# Swaps in an antibody Fv against an octopus glutamic acid-rich domain

The binder covers a surface where a loop of mostly small residues runs into a helix rich in arginine and lysine, with a second helical stretch alongside. The target is Domain-binding glutamic acid-rich 3, from Octopus. All structures and binding outcomes here are computed, not measured.

Target sequence: MPVILYSTSVSGCRATKKKIESIKTVLNSKNIEFTEIDISKDVEDKNKMRSLCGNEAALPPQLFNEEEYLGDYDLFYEAVEAQDVKKFLKLE

Starting Fv: VH: EVQLVESGGGLVQPGGSLRLSCAASGFNFGDYDIHWVRQAPGKGLEWVAYIDPDDGYTSYADSVKGRFTISADTSKNTAYLQMNSLRAEDTAVYYCARNSKEYEGVLAYWGQGTLVTVSS VL: DIQMTQSPSSLSASVGDRVTITCRASQSISYYLAWYQQKPGKAPKLLIYSTSSLLSGVPSRFSGSRSGTDFTLTISSLQPEDFATYYCQQNSEDGERFTFGQGTKVEIK

Co-folded model of the target and the binder:
Amino acid sequence: MPVILYSTSVSGCRATKKKIESIKTVLNSKNIEFTEIDISKDVEDKNKMRSLCGNEAALPPQLFNEEEYLGDYDLFYEAVEAQDVKKFLKLE
Amino acid sequence: EVQLVESGGGLVQPGGSLRLSCAASGFNFGDYDIHWVRQAPGKGLEWVAYIDPDDGYTSYADSVKGRFTISADTSKNTAYLQMNSLRAEDTAVYYCARNSKEYEGVLAYWGQGTLVTVSS
Amino acid sequence: DIQMTQSPSSLSASVGDRVTITCRASQSISYYLAWYQQKPGKAPKLLIYSTSSLLSGVPSRFSGSRSGTDFTLTISSLQPEDFATYYCQQNSEDGERFTFGQGTKVEIK
């Protein structure tokens, strides 16, 4: 599955949890398959997410098509508002 | 700049009530969890409660559950701690703190604290 | 609830000494542990999050490490401004709660 969502299941920040659930809800409602990588399970997954984003301070959620960085929650939400989600994900 | 200013501390008798306020500025109040952490004189830090102002979700330490109520007024950018049935062991400096997104939810931002003394 | 057992409760050290403070969690908390510094009359100051990640502006003489449920704060060469009380704290996503260790007071010898 080319769409990859970097997430976390362990966070002291409810805003992060809400953003992750919002993305998953949209993806599921549009029947878009994705791989979820939970950075709380392995610090190397956090490091990889940040390396691929080119940002050592990057926080989940982050979206990729394979290893191509697509954006964070804010960019995804803009795509939702523009009704361009599949284009944003490089699926069209 | 992020600022948190506590107020409402004072002297109260056992069994009494007190309401603390935490006035927040410099950030979008609904985007962050607001915590209360207390410190008894000469003792360590004890987490008390938090609220998510966006949806009203709350969590409490067992030592205060049923006696304390945390709330928020997003129109005033203020969180409150209503403390009822106060006991001598509730005597402490009460800090308001905000979590952090950039530091994976830990408490990076703190107020100056307000002293609550529960004594006959 | 998760209990954080911090040791020692106090220590005396000289400027230049290597100082080590430990916290033990009563159950697994993964890497979700923070360290705070507190000086008398002041609010706590976050030094380290996620076991070993230093905040911007925190001197590199501070470091954190983990072995299982045992966590260590190390000050490689103690400076005069480092005399303070240090607290560990677990993030409480697992229980939606937060727990501090009881603190370690670092005093001048």

Binder residues are marked HC (heavy chain) or LC (light chain) and numbered sequentially along each chain; unmarked residues belong to the target. At the start, HC CDR2 faces R14 and K18 on the basic helix, HC CDR3 reaches G12, K46 and R50, and LC CDR1 lies against V10, I39, S40 and V43. Each design is compared with the baseline, the best sequence so far.

## Design 1: LC F98W

Applied to the starting binder, LC F98W is predicted to be highly beneficial for binding. The CDR3 phenylalanine makes no consistent contact, whereas tryptophan rests on G12. Glycine leaves its backbone exposed, and the larger ring probably reaches far enough to cover it.

Elsewhere, HC G105 gains a backbone hydrogen bond with S11 and LC E96 pairs with K17, while HC E104 loses its salt bridge to R50. This design becomes the baseline.

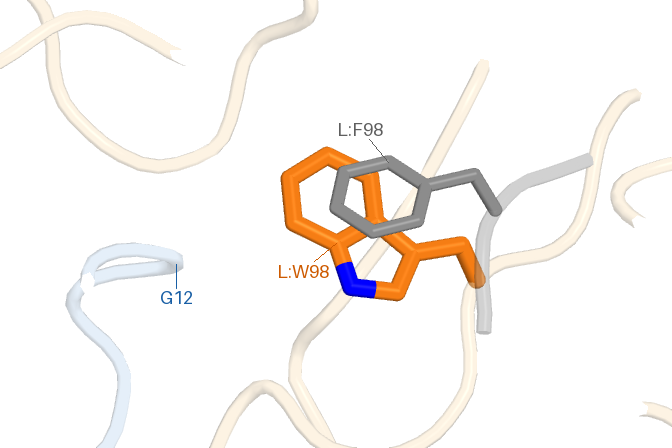
LC F98W beside G12, with the old side chain in gray, the new one in orange and the target in blue. Only one of the repeated predictions is pictured each time, with dashes for its possible hydrogen bonds; the text counts only contacts that most of the models share.

## Design 2: HC G105S/LC Y31F

The thing to know about HC G105S/LC Y31F is that it weakens the predicted interaction. Serine at HC 105 only grazes V10, S11 and G12, without glycine's backbone bond to S11. LC Y31 hydrogen-bonds to the I39 backbone and lies against I39, S40, D42 and V43, but phenylalanine, lacking the hydroxyl, keeps no stable contact.

The LC S30 bond to S40 and the LC E96 bridge to K17 also disappear. Either swap could be responsible, and neither is kept.

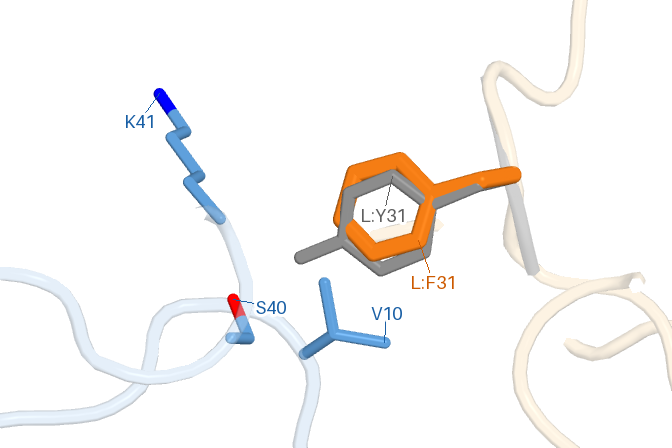
LC Y31F near V10, S40 and K41, with the old binder superposed on the new pose.

## Design 3: HC D55T

Once HC D55T is in the sequence, affinity is expected to be much lower. The CDR2 aspartate forms salt bridges with R14 and K18, which neutral threonine cannot do, and the variant has no reliably predicted pose. Negative charge here seems to help hold the binder on the helix. The aspartate stays.

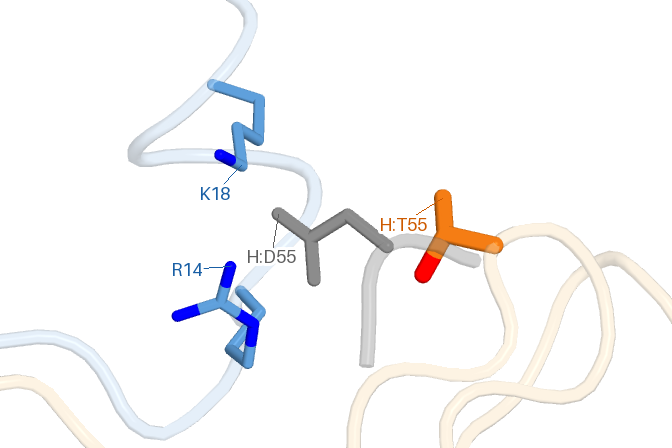
HC D55T with target residues R14 and K18.

## Design 4: LC N91R

The predicted effect of LC N91R, judged against the baseline, is a large reduction in binding. The CDR3 asparagine sits at the edge of contact with V10, S11 and G12; with arginine, the complex cannot be modelled with confidence. A long, charged side chain may find neither room nor a partner against this uncharged loop. The swap is dropped.

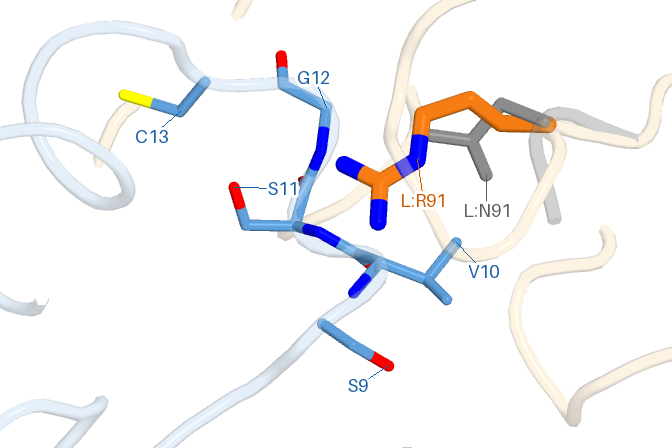
LC N91R laid onto the earlier pose, beside the target loop from S9 to C13.

## Design 5: HC D55Y

HC D55Y is predicted to be very detrimental to binding. Tyrosine gives up the aspartate's salt bridges to R14 and K18, and no dependable pose emerges. Since small threonine and large tyrosine fare alike, the missing charge is a likelier cause than size. The baseline stands.

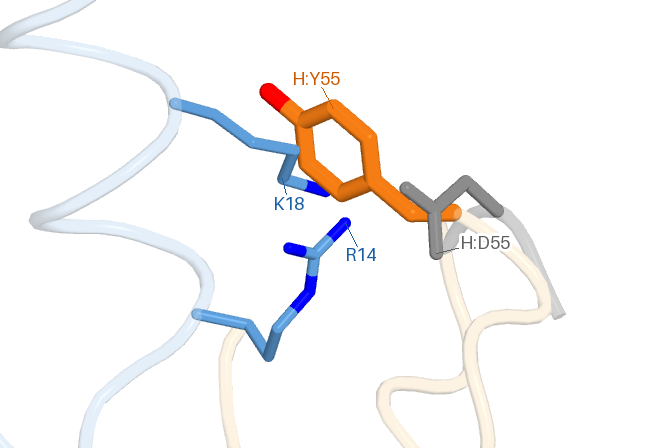
HC D55Y laid onto the earlier pose, with R14 and K18.

## Design 6: HC D33R/LC D94E

HC D33R/LC D94E greatly weakens the modelled interaction. HC D33, in CDR1, lies against R14 and hydrogen-bonds to its backbone, while LC D94 only brushes S9, V10 and K17. The variant's placement is uncertain, so its contacts cannot be read.

An arginine facing R14 is the more obvious suspect, since the LC swap merely lengthens an acid, but the pair does not separate them. Both are discarded.

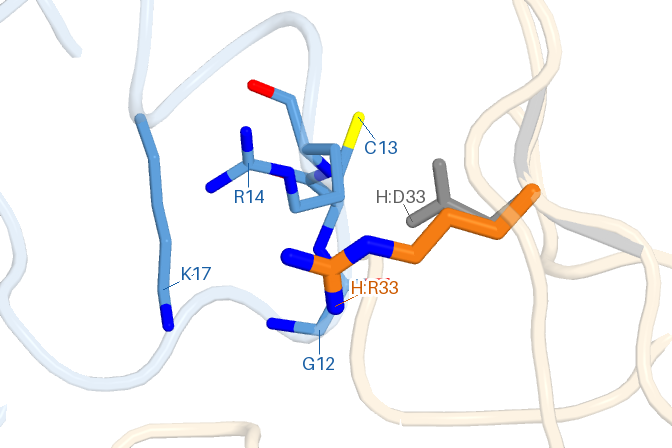
HC D33R laid onto the earlier pose, near G12, C13, R14 and K17.

## Design 7: HC Y57S

With HC Y57S, predicted affinity is far lower. The CDR2 tyrosine lies against R14, and the serine variant yields no trustworthy pose. Aromatic rings make good partners for arginine's long chain and flat charged end, and serine is probably too small to substitute. Tyrosine is retained.

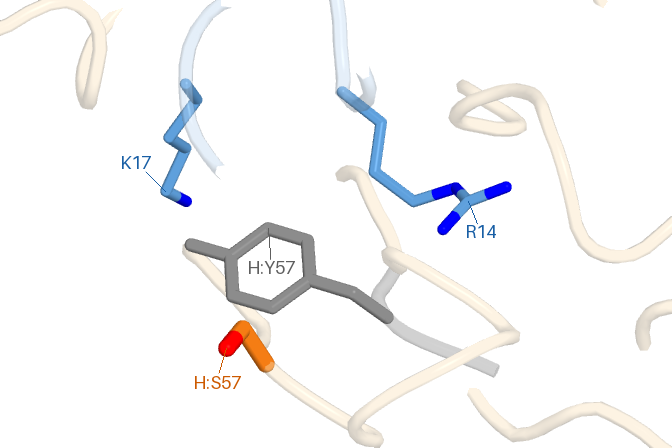
HC Y57S with R14 and K17.

## Design 8: HC K101Q/LC N91V

The computed effect of HC K101Q/LC N91V on binding is an improvement. At HC 101, lysine and glutamine both skim C13, A15 and L59, though glutamine removes a positive charge near a basic surface. At LC 91, valine settles against V10, which asparagine barely reaches. LC E93 also gains contact with V10 and a salt bridge to K41.

A snug nonpolar contact and reduced repulsion are both plausible explanations, and neither swap is tested alone. Both enter the baseline.

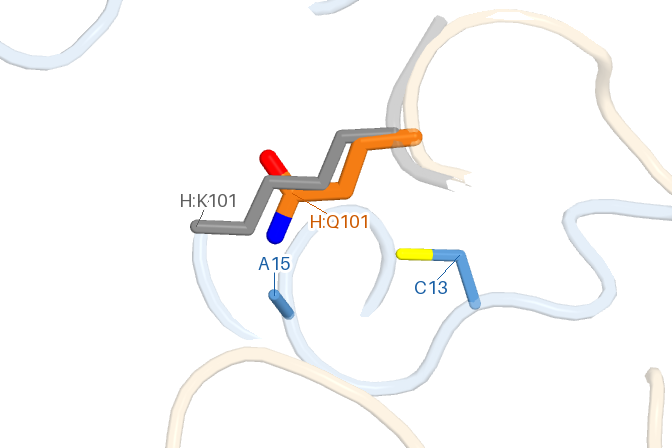
HC K101Q near C13 and A15.

## Design 9: HC E102G/LC V91I

Applied to this baseline, HC E102G/LC V91I is predicted to be detrimental. HC 102 hardly reaches L59 as either glutamate or glycine. Isoleucine at LC 91 loses valine's close fit on V10, only grazing V10 and G12. LC E93 lets go of V10 and K41, although LC G95 gains a backbone hydrogen bond to K17.

The extra carbon may fit poorly, or glycine may loosen HC CDR3. Neither swap carries forward.

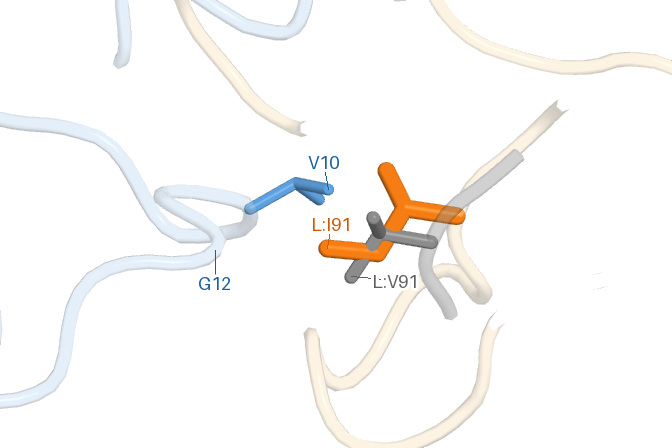
LC V91I beside V10 and G12.

## Design 10: LC E93Y

LC E93Y weakens the predicted interaction. Tyrosine keeps this CDR3 position's contact with V10 but cannot form glutamate's salt bridge to K41. The backbone bonds from HC G105 to S11 and LC D94 to K17 also go, while HC E104 gains a bridge to K46. The cost may reflect both lost charge and shifted loops. Glutamate stays.

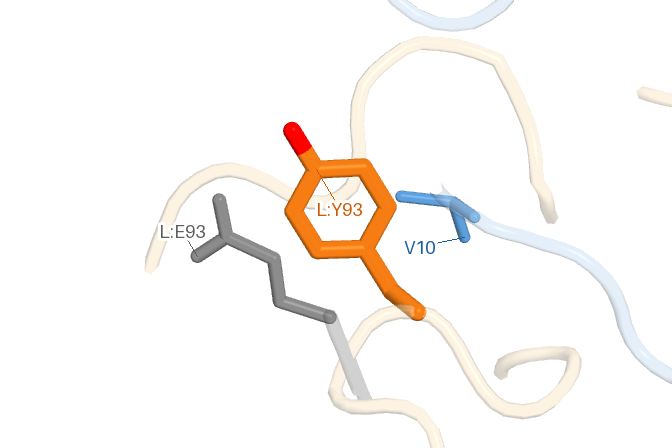
LC E93Y beside V10, with the old binder superposed on the new pose.

## Design 11: HC D52Y/HC D55Y

Once HC D52Y/HC D55Y is in place, affinity is expected to fall sharply. Each aspartate pairs with R14 and K18, and HC D52 also lies against R14. With tyrosines there, no convincing pose is found. HC D55Y alone is already very costly in design 5, so this says little about HC 52 itself. The baseline is unchanged.

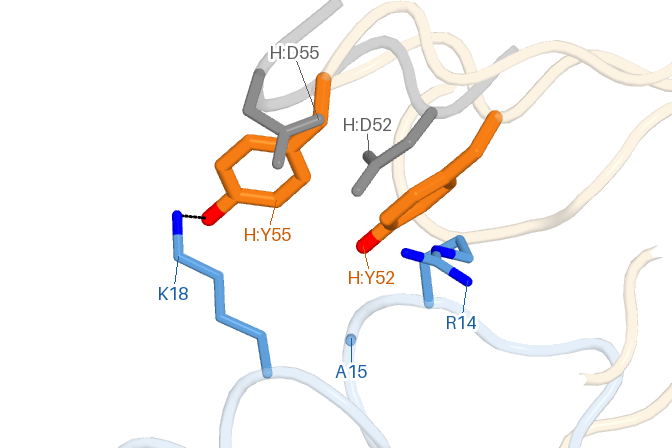
HC D52Y/HC D55Y with R14, A15 and K18.

## Design 12: LC Y32L

The effect of LC Y32L is a reduction in predicted binding. The CDR1 tyrosine hydrogen-bonds to T8 and rests on V10 and S40. Leucine contacts V10 and S11 but loses T8 and S40, suggesting that this site uses both the ring's reach and its hydroxyl. The swap is not kept.

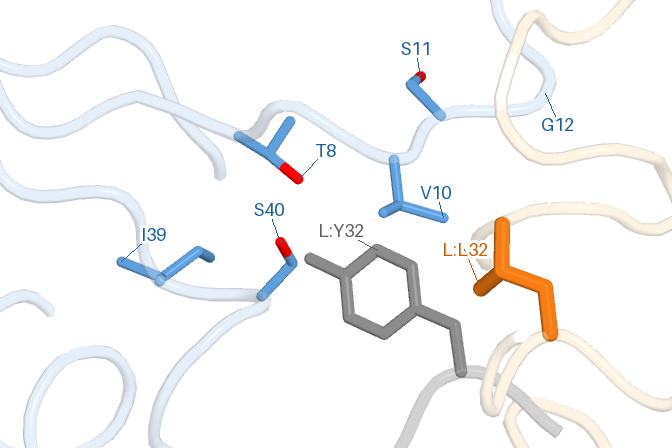
LC Y32L among T8, V10, S11, G12, I39 and S40.

## Design 13: HC G105A

HC G105A is predicted to be beneficial for binding. Alanine preserves glycine's backbone hydrogen bond with S11, and neighboring HC E104 gains a salt bridge to K46.

The methyl group adds no clear contact, so it may act by steadying CDR3. Serine in design 2 is no clean comparison, because it comes with LC Y31F. Alanine joins the baseline.

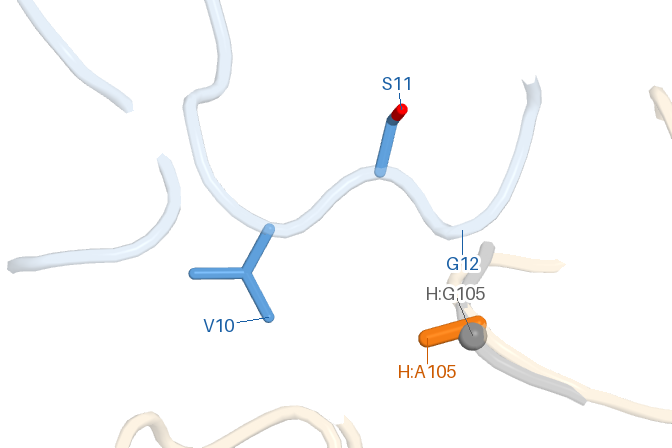
HC G105A beside V10, S11 and G12.

## Design 14: HC Y50L

HC Y50L leaves the modelled interaction about the same. The CDR2 tyrosine lies against R14, while leucine makes no lasting contact. The contacts do not explain why this loss is tolerated, but the ring appears more dispensable than that of HC Y57. The baseline keeps tyrosine.

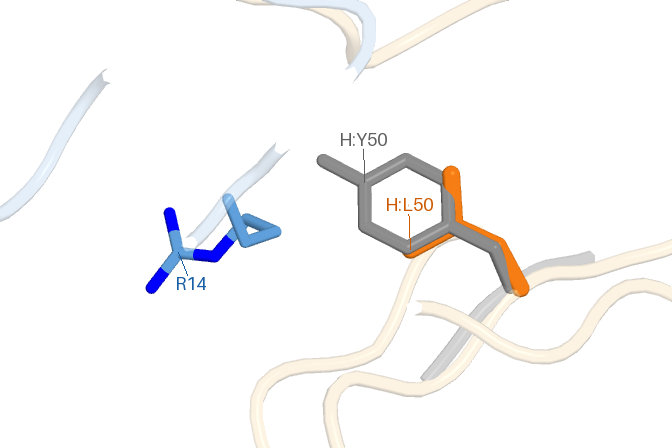
HC Y50L with R14.

## Design 15: HC D55Y

With HC D55Y on the current baseline, predicted affinity is much lower. This time there is a pose to read: tyrosine lies against K18, without the aspartate's bridges to R14 and K18.

HC D33 also loses its bond to the R14 backbone, HC Y50 its contact with R14, and HC D52 its bridge to K18. This suggests that the aspartate helps position its neighbors. It stays.

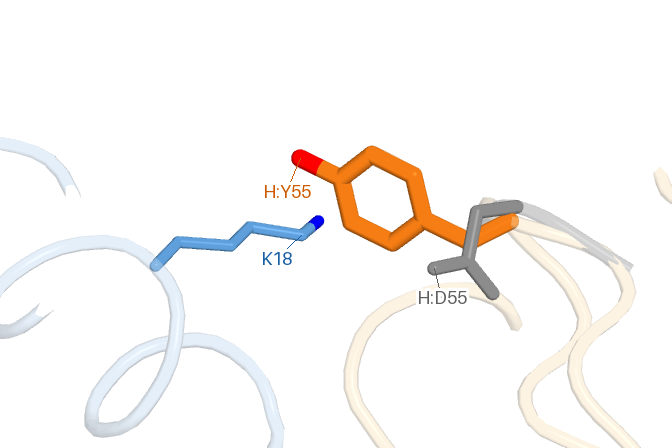
HC D55Y beside K18, with the old binder superposed on the new pose.

## Design 16: HC Y57D/LC S30Y

Judged against the baseline, HC Y57D/LC S30Y brings a large predicted reduction in binding. The swaps remove the ring against R14 and the CDR1 serine that hydrogen-bonds to the S40 backbone, and the resulting pose is too uncertain to interpret. Losing the ring could suffice, as design 7 suggests, though bulk at LC 30 may contribute. Neither is adopted.

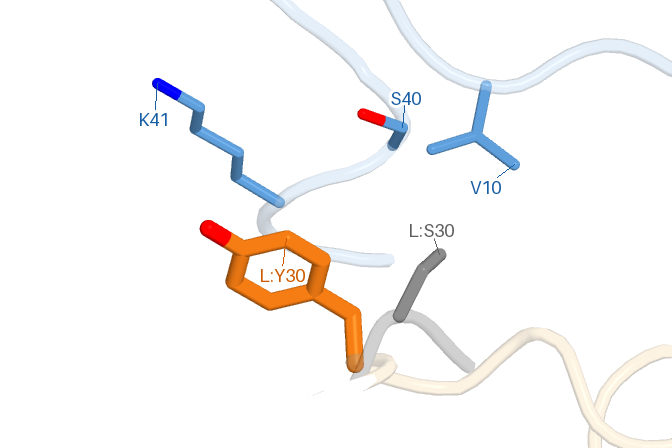
LC S30Y near V10, S40 and K41.

## The resulting Fv

The best overall is design 13, carrying HC K101Q/HC G105A/LC N91V/LC F98W. It is predicted to bind far better than the start, with a confidently modelled interface.

Final Fv: VH: EVQLVESGGGLVQPGGSLRLSCAASGFNFGDYDIHWVRQAPGKGLEWVAYIDPDDGYTSYADSVKGRFTISADTSKNTAYLQMNSLRAEDTAVYYCARNSQEYEAVLAYWGQGTLVTVSS VL: DIQMTQSPSSLSASVGDRVTITCRASQSISYYLAWYQQKPGKAPKLLIYSTSSLLSGVPSRFSGSRSGTDFTLTISSLQPEDFATYYCQQVSEDGERWTFGQGTKVEIK

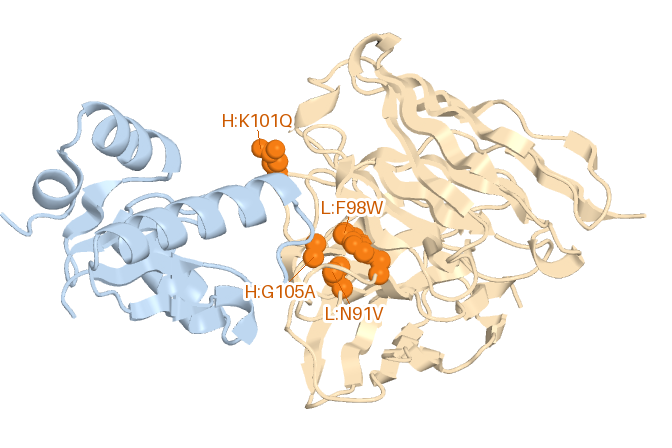
The final complex, with the target in pale blue, the binder in pale orange and side chains that differ from the start as orange spheres.

## What this target wants

At the basic helix, the predictions favor acids and an aromatic ring. HC D52, D54 and D55 meet the R14/K18 patch, HC D33 bonds to the R14 backbone, and HC Y57 lies against R14. The evidence is firmest for HC D55 and Y57, whereas HC 50 tolerates leucine.

Along the V10 to C13 loop, they favor closely fitting, uncharged residues: LC W98 on G12, HC A105 beside S11, and, as a pair, LC V91 on V10 and HC Q101 on C13. Tyrosine is favored at LC 32 and, less certainly, at LC 31, where ring contacts combine with hydrogen bonds.

At the edges, LC E96 pairs with K17 and HC E104 with K46. Glutamate is preferred to tyrosine at LC 93, although its K41 bridge is not evident in the final model.

The predictions argue against neutralizing HC 55, shrinking HC 57 or placing arginine at LC 91. Evidence from paired swaps also counsels caution with arginine at HC 33 and isoleucine at LC 91.